The target is a helix-turn-helix protein from Cytophagales, possibly a single domain of it.

Target sequence: MMAKRKTKSTKPILNRIKEVLEEQGKTQTWLAEKLDKDFVTVTRYVNNHRQPSLETLFEIGRVLRVNPKDLINY

Starting nanobody, numbered sequentially along the chain: QVQLQESGGGLVQAGGSLRLSCAASGYTFGVDLYGWYRQAPGKEREFVAAINDEGSTYYADSVKGRFTISRDNAKNTVYLQMNSLKPEDTAVYYCAAAGDDADYMAYWGQGTQVTVSS

This is the structural model for those sequences.
């Protein structure tokens, strides 16, 4: 039996990367390839399990052609 | 600790199909992502596909539409169905797993060879 899902994460939702990807019809895999980063790293950012550095957030903004402030969940 | 064992590799003609299996054993609590990577001789290991604990699937662009990842929770097994195989798919295929607080795959199988002949 695969591991049961753990208790739902309580990590704060600080970024909107998932929403912006969905609005643009882009995938997490596409983003990982554009950033030249491993899929696990990027899926953690997209799901708010980890936050990217400010430098990476700015790079995500460039790749998605959005202002980095629009990737922050305020 | 998680152990991963791949099976199902082999030699297949271009256009053919193979199904890889990855049996997971040991303490799998906290694993929320299983995936497949591959490495051809002289190339870097590359991402192929992943499936998370909610069933969402992810694919490298090079395999979309041809490969399907799935899981059978009762058997603790992840599958990679590979259709329309091309010589470029020739590689050692690795099963891998990550826990929810890791930024990389922490557990790896030994790999299974897939060879696609023209």
């Amino acid at each position: 039996m695969m591991a049961k899902r753990k208790t739902k994460s309580t990590k704060p939702i600080l970024n909107r990367i998932k929403e912006v990807l969905e609005e643009q019809g882009k995938t997490q895999t596409w983003l990982a390839e554009k950033l030249d980063k491993d899929f696990v790293t990027v899926t953690r950012y997209v799901n708010n399990h980890r936050q990217p550095s400010l430098e990476t957030l700015f790079e995500i903004g460039r790749v998605l052609r959005v202002n980095p402030k629009d990737l922050i969940n305020y | 600790q998680v152990q991963l064992q791949e099976s199902g590799g082999g030699l297949v003609q271009a256009g053919g199909s193979l199904r890889l299996s990855c049996a997971a054993s040991g303490y799998t609590f906290g694993v929320d992502l299983y995936g497949w990577y591959r490495q051809a001789p002289g190339k870097e290991r590359e991402f192929v596909a992943a499936i998370n604990d909610e069933g969402s699937t992810y694919y490298a662009d090079s395999v979309k539409g041809r490969f399907t990842i799935s899981r059978d929770n009762a058997k603790n097994t992840v599958y990679l169905q590979m259709n329309s195989l091309k010589p470029e798919d020739t590689a050692v295929y690795y099963c891998a797993a990550a826990g929810d607080d890791a930024d990389y795959m922490a557990y790896w199988g030994q790999g299974t060879q897939v060879t696609v002949s023209s």

Every structure and outcome here comes from computational prediction, and none has been measured.

## Candidate 1: A102S

In our computational screen, A102S is predicted to strengthen binding. This CDR3 residue makes a backbone hydrogen bond with target R44 as either alanine or serine, so the contacts do not explain the gain. The candidate becomes the parent sequence, on which further edits are made.

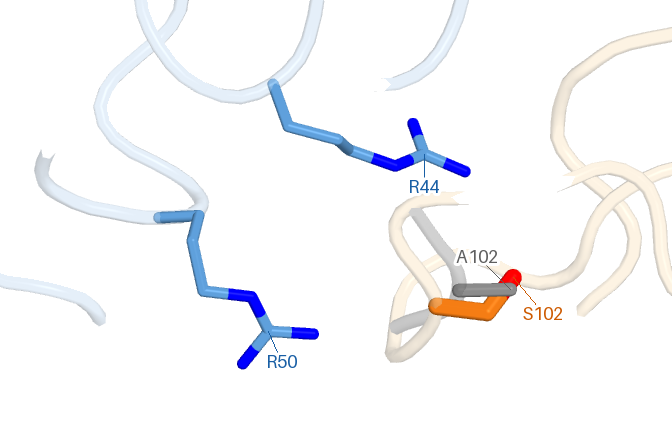
A102S near target R44 and R50, with the old side chain gray, the new one orange and target residues blue. Each close-up shows one of several predicted models, with close polar atoms joined by dashes; the discussion ignores those that don't recur across predictions.

## Candidate 2: A98S, G99L, S102D

Predicted affinity after the CDR3 edits A98S, G99L and S102D: sharply reduced. In the parent, A98 grazes target V40 and R44, while G99 and S102 form backbone hydrogen bonds with R44. The candidate has no reliable placement, so we cannot tell which edit is responsible. We keep the parent.

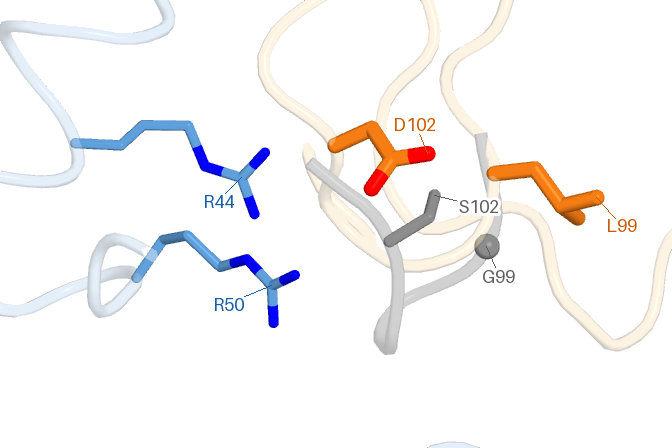
S102D and G99L with target R44 and R50.

## Candidate 3: G30N, V31I, G99Y

Introduce G30N, V31I and G99Y, and you get essentially no shift in predicted binding. CDR1 positions 30 and 31 make no lasting target contact before or after. Y99 keeps glycine's backbone bond to target R44, suggesting that this bond can accommodate a large side chain. The parent stays.

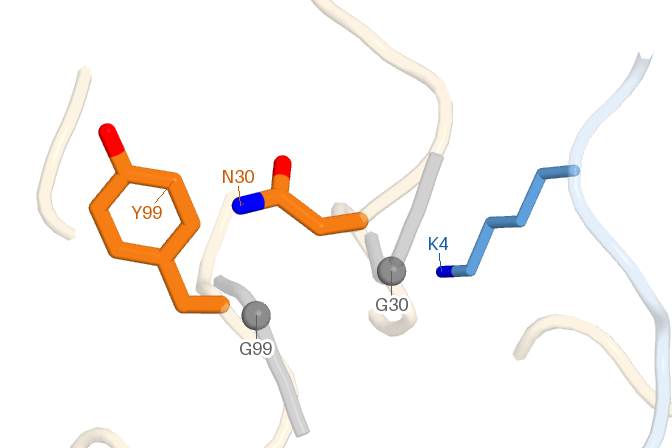
G99Y and G30N, shown with target K4.

## Candidate 4: D103Y

Relative to the parent sequence, D103Y seems to leave predicted complex formation unaffected. In CDR3, the tyrosine keeps aspartate's backbone bond to target T41, adds a bond between the two main chains, and rests against target T41, Y45 and R50. The extra contacts bring no clear benefit, and the edit is set aside.

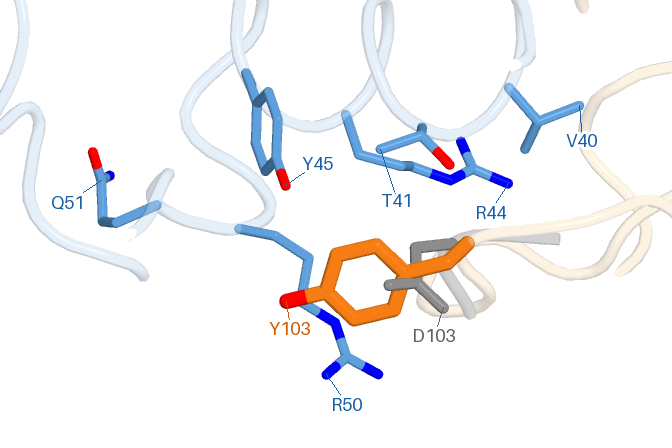
D103Y among target T41, R44, Y45 and R50.

## Candidate 5: Y59L, G99D, D103Y

Let's talk about Y59L, G99D and D103Y. Together they help predicted binding. L59 in CDR2 retains the backbone bond to target T29, D99 retains the one to R44, and Y103 repeats its contacts with T41, Y45 and R50.

Since D103Y alone was neutral, the gain probably needs at least one of the other edits. An acid may suit the positive surroundings of target R44, although D99 forms no salt bridge. All three edits enter the parent sequence.

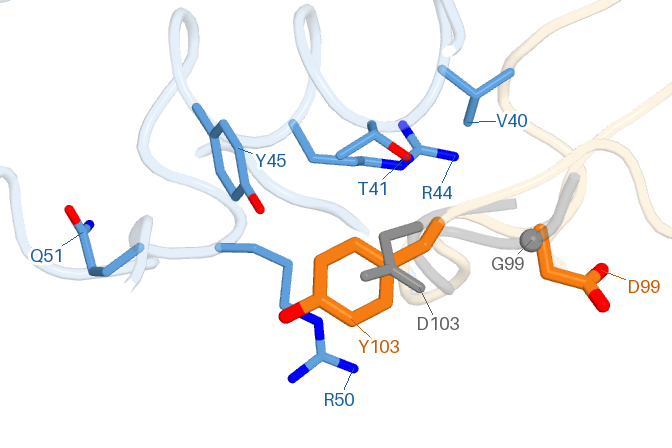
D103Y and G99D near target T41, R44, Y45 and R50.

## Candidate 6: L33S

Our screen predicts that L33S greatly weakens binding. The binder's L33, in CDR1, sits against target V40, and with serine the model cannot settle on a binding position. A small polar side chain probably cannot cover this hydrophobic spot as leucine does. We keep L33.

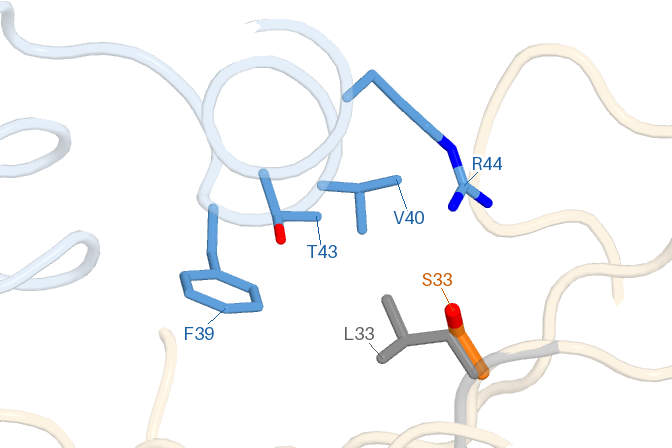
L33S, laid onto the parent's pose, beside target F39, V40, T43 and R44.

## Candidate 7: F29Y, D32R, Y104F

Expected affinity after F29Y, D32R and Y104F: much lower. In the parent's CDR1, F29 leans on target K6 and D32 forms a salt bridge with R44, while Y104 in CDR3 touches target D38. No dependable complex emerges after the edits. Placing arginine opposite arginine is a plausible cause, but it is not tested alone. The parent stands.

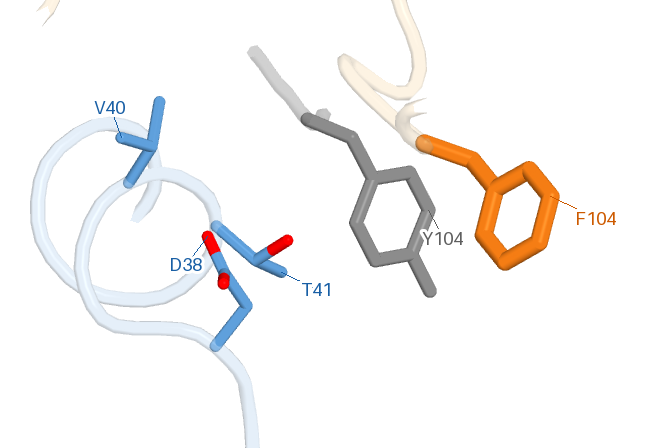
Y104F beside target D38, V40 and T41.

## Candidate 8: Y58A

Make the edit Y58A and you get a steep decline in predicted binding. The CDR2 tyrosine lies against target Q28 and F39, whereas the alanine variant has no trustworthy docked position. A methyl group likely cannot replace the broad surface that the ring offers F39. Y58 stays.

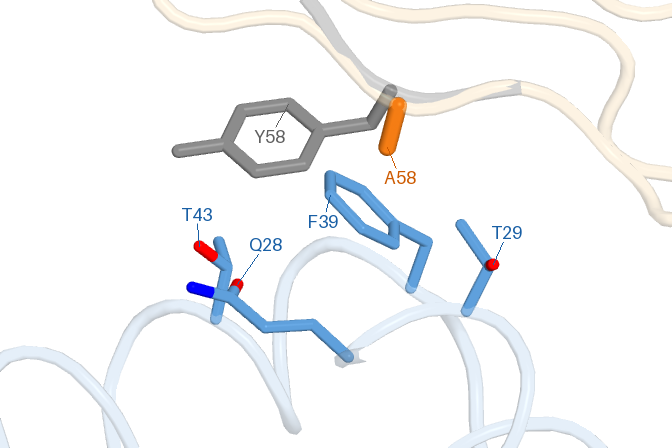
Y58A, laid onto the parent's pose, near target Q28, T29, F39 and T43.

## Candidate 9: L59Y, D100P, S102A

Compared with the parent, L59Y, D100P and S102A appear to leave modelled complex formation about the same. Binder positions 59 and 102 keep their backbone bonds to target T29 and R44. In CDR3, proline gives up D100's contact with target K6 and only brushes R44, while neighboring D101 gains a salt bridge with target K11. Gains and losses may cancel, and the parent is retained.

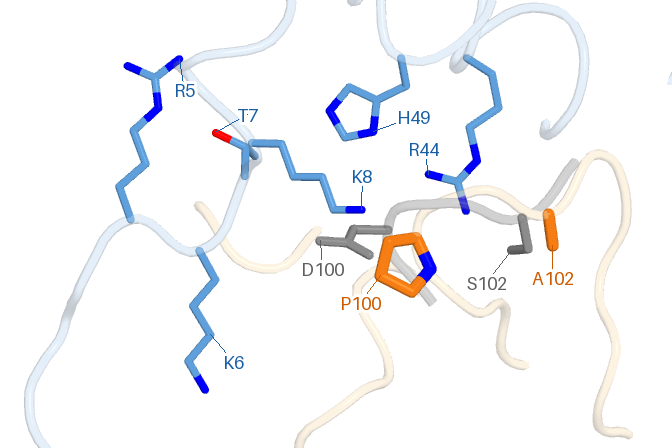
D100P and S102A near target K6, R44 and H49.

## Candidate 10: Y103H

Consider Y103H. It makes little difference to predicted binding. Histidine preserves the backbone bonds to target T41 and still lies against R50, trading tyrosine's packing on T41 and Y45 for a hydrogen bond to R50. The main chain may matter more here than the choice of ring. We keep Y103.

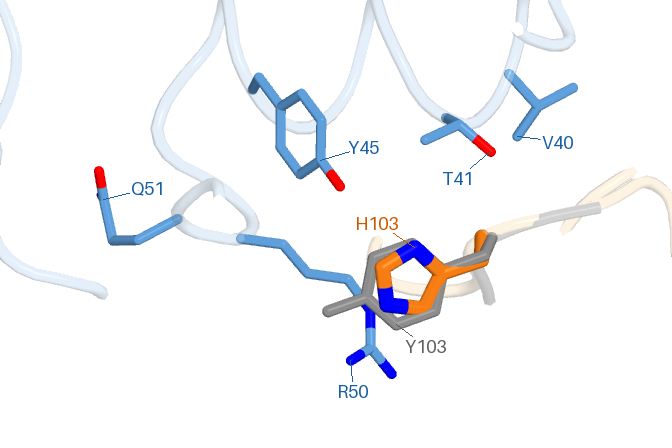
Y103H among target T41, Y45 and R50.

## Candidate 11: D100S

In our screen, D100S is predicted to leave binding unchanged. The binder exchanges aspartate's contact with target K6 for a backbone hydrogen bond with R44. A negative charge therefore seems dispensable at position 100. The parent is unchanged.

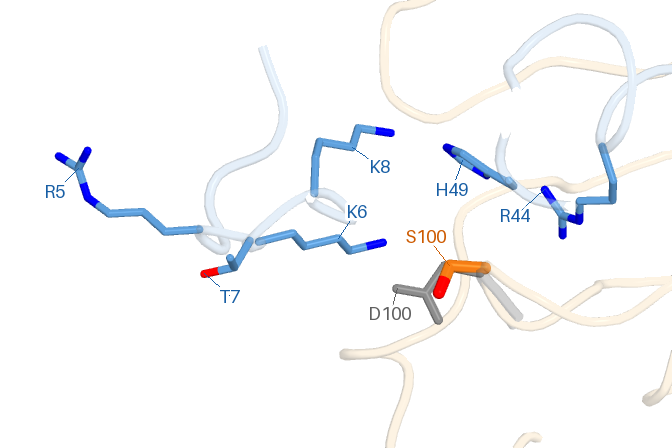
D100S near target K6, R44 and H49.

## Candidate 12: F29Y, Y58A, D100E

Computed affinity after F29Y, Y58A and D100E: greatly reduced. The nanobody shifts, with Y29 meeting target R5 instead of K6, and E100 leaving K6 to skim T7 and R44. A58 still reaches target F39 but loses Q28, and framework Y37 loses its hydrogen bond to target D38.

New CDR3 bonds to target K11, R44 and R50 do not compensate. Y58A is the leading suspect, given its effect alone. We keep the parent.

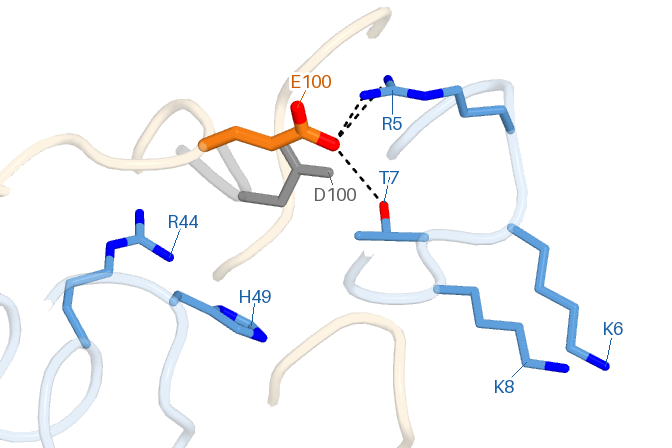
D100E near target R5, K6, T7 and R44.

## Candidate 13: L59V

Introduce L59V and predicted binding hardly moves. Valine makes the same backbone bond to target T29 as leucine and tyrosine, as expected of a contact that needs no particular side chain. L59 remains.

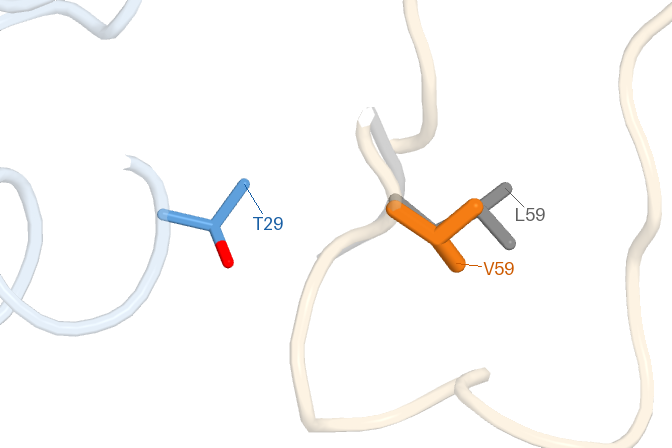
L59V beside target T29.

## Candidate 14: F29M, D32Q, Y58F

Relative to the parent sequence, F29M, D32Q and Y58F seem to strongly disfavor complex formation in the model. They alter the binder's contacts with target K6, with R44, and with Q28 and F39, respectively, and no convincing complex remains. Glutamine cannot form D32's salt bridge, and phenylalanine lacks Y58's hydroxyl, but the effects cannot be separated. None is carried forward.

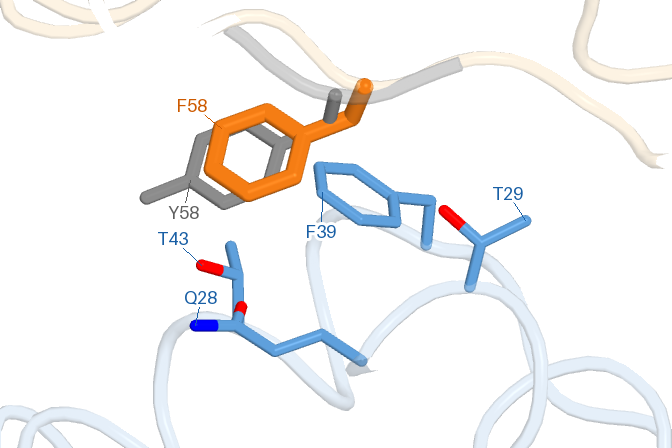
Y58F near target Q28, T29, F39 and T43.

## Candidate 15: L33S, A98W, D101E

Let's look at L33S, A98W and D101E. They badly hurt predicted binding. Binder S33 loses target V40, which W98 now covers. E101 trades the backbone bond to target R50 for contacts with S9, K11 and H49.

The nanobody moves: D32 leaves target R44 and joins D99 in pairing with K6, while Y58 loses Q28 and L59 loses T29. Since L33S was damaging alone, tryptophan appears unable to stand in for leucine in this combination. The parent stays.

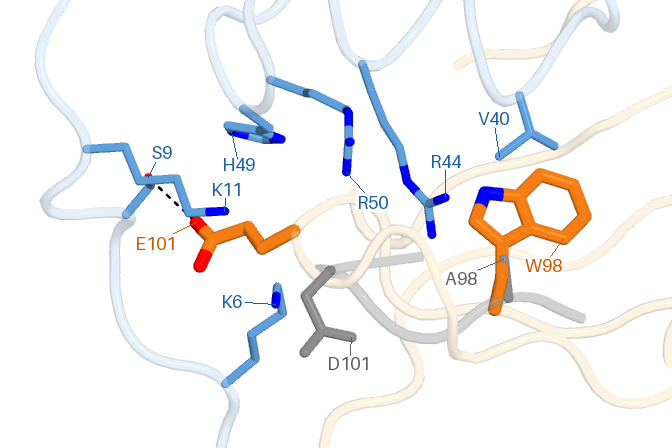
D101E and A98W with target S9, K11, V40, H49 and R50.

## Candidate 16: L33E, Y58V, D101S

Our screen predicts far weaker binding with L33E, Y58V and D101S. The parent residues contact target V40, Q28 and F39, and R50, respectively, but the candidate cannot be placed reliably. A charge beside V40 and a missing ring beside F39 could both contribute, consistent with the earlier losses at these positions. We keep the parent.

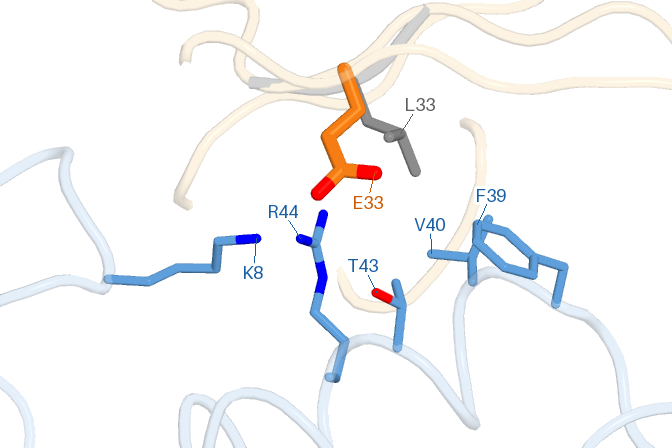
L33E, laid onto the parent's pose, near target F39, V40 and R44.

## Candidate 17: D100P, Y103I, A106S

Predicted affinity after the CDR3 edits D100P, Y103I and A106S: improved. P100 again leaves target K6 and lightly touches R44, and D101 again gains a salt bridge with K11. I103 keeps the backbone bonds to T41 and packs against T41 and R50, losing Y45. Binder position 106 has no stable contact either way, while Y37 gains packing against target D38.

Proline may shape the loop so that D101 reaches K11, although that bridge came with no net gain in candidate 9. No single edit can take the credit, and all three are kept.

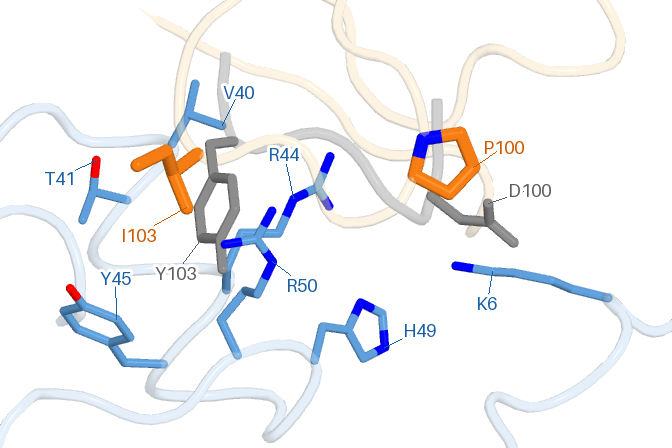
Y103I and D100P near target K6, T41, R44, Y45 and R50.

## What the target wants

Candidate 17 is the best design overall, predicted to bind far better than the start through a confidently modelled interface. It carries Y59L, G99D, D100P, A102S, D103I and A106S.

Final sequence: QVQLQESGGGLVQAGGSLRLSCAASGYTFGVDLYGWYRQAPGKEREFVAAINDEGSTYLADSVKGRFTISRDNAKNTVYLQMNSLKPEDTAVYYCAAADPDSIYMSYWGQGTQVTVSS

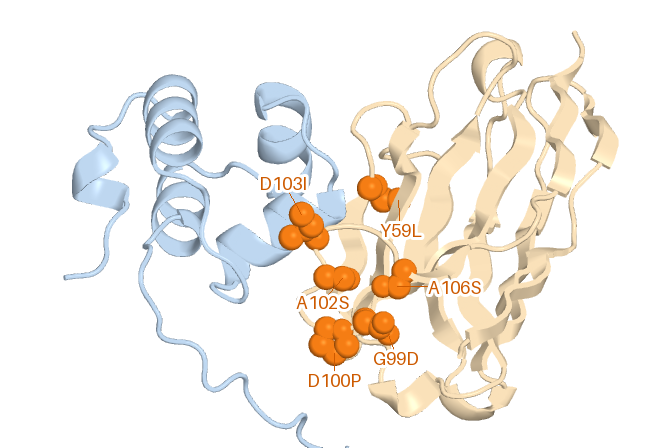
The final complex, with the target pale blue, the binder pale orange and side chains that differ from the start as orange spheres.

The predictions favor hydrophobic cover for target F39 and V40. Leucine at binder position 33 and tyrosine at 58 have the clearest support, and F47, A50 and M105 complete the patch. Around it, acidic binder residues meet basic target residues: D32 with R44, D53 with K6 and D101 with K11. Binder Y37 and Y104 contact target D38.

CDR3 positions 99 and 101 to 103 provide backbone bonds to target R44, R50 and T41. The favored loop has D99, P100, S102 and I103, though only serine showed a gain alone. Binder positions 59, 100 and 103 tolerate varied side chains.

The predictions argue against a small or charged residue at binder position 33 and against shrinking Y58. Removing the charge of D32 also looks risky, although it was tried only alongside other edits.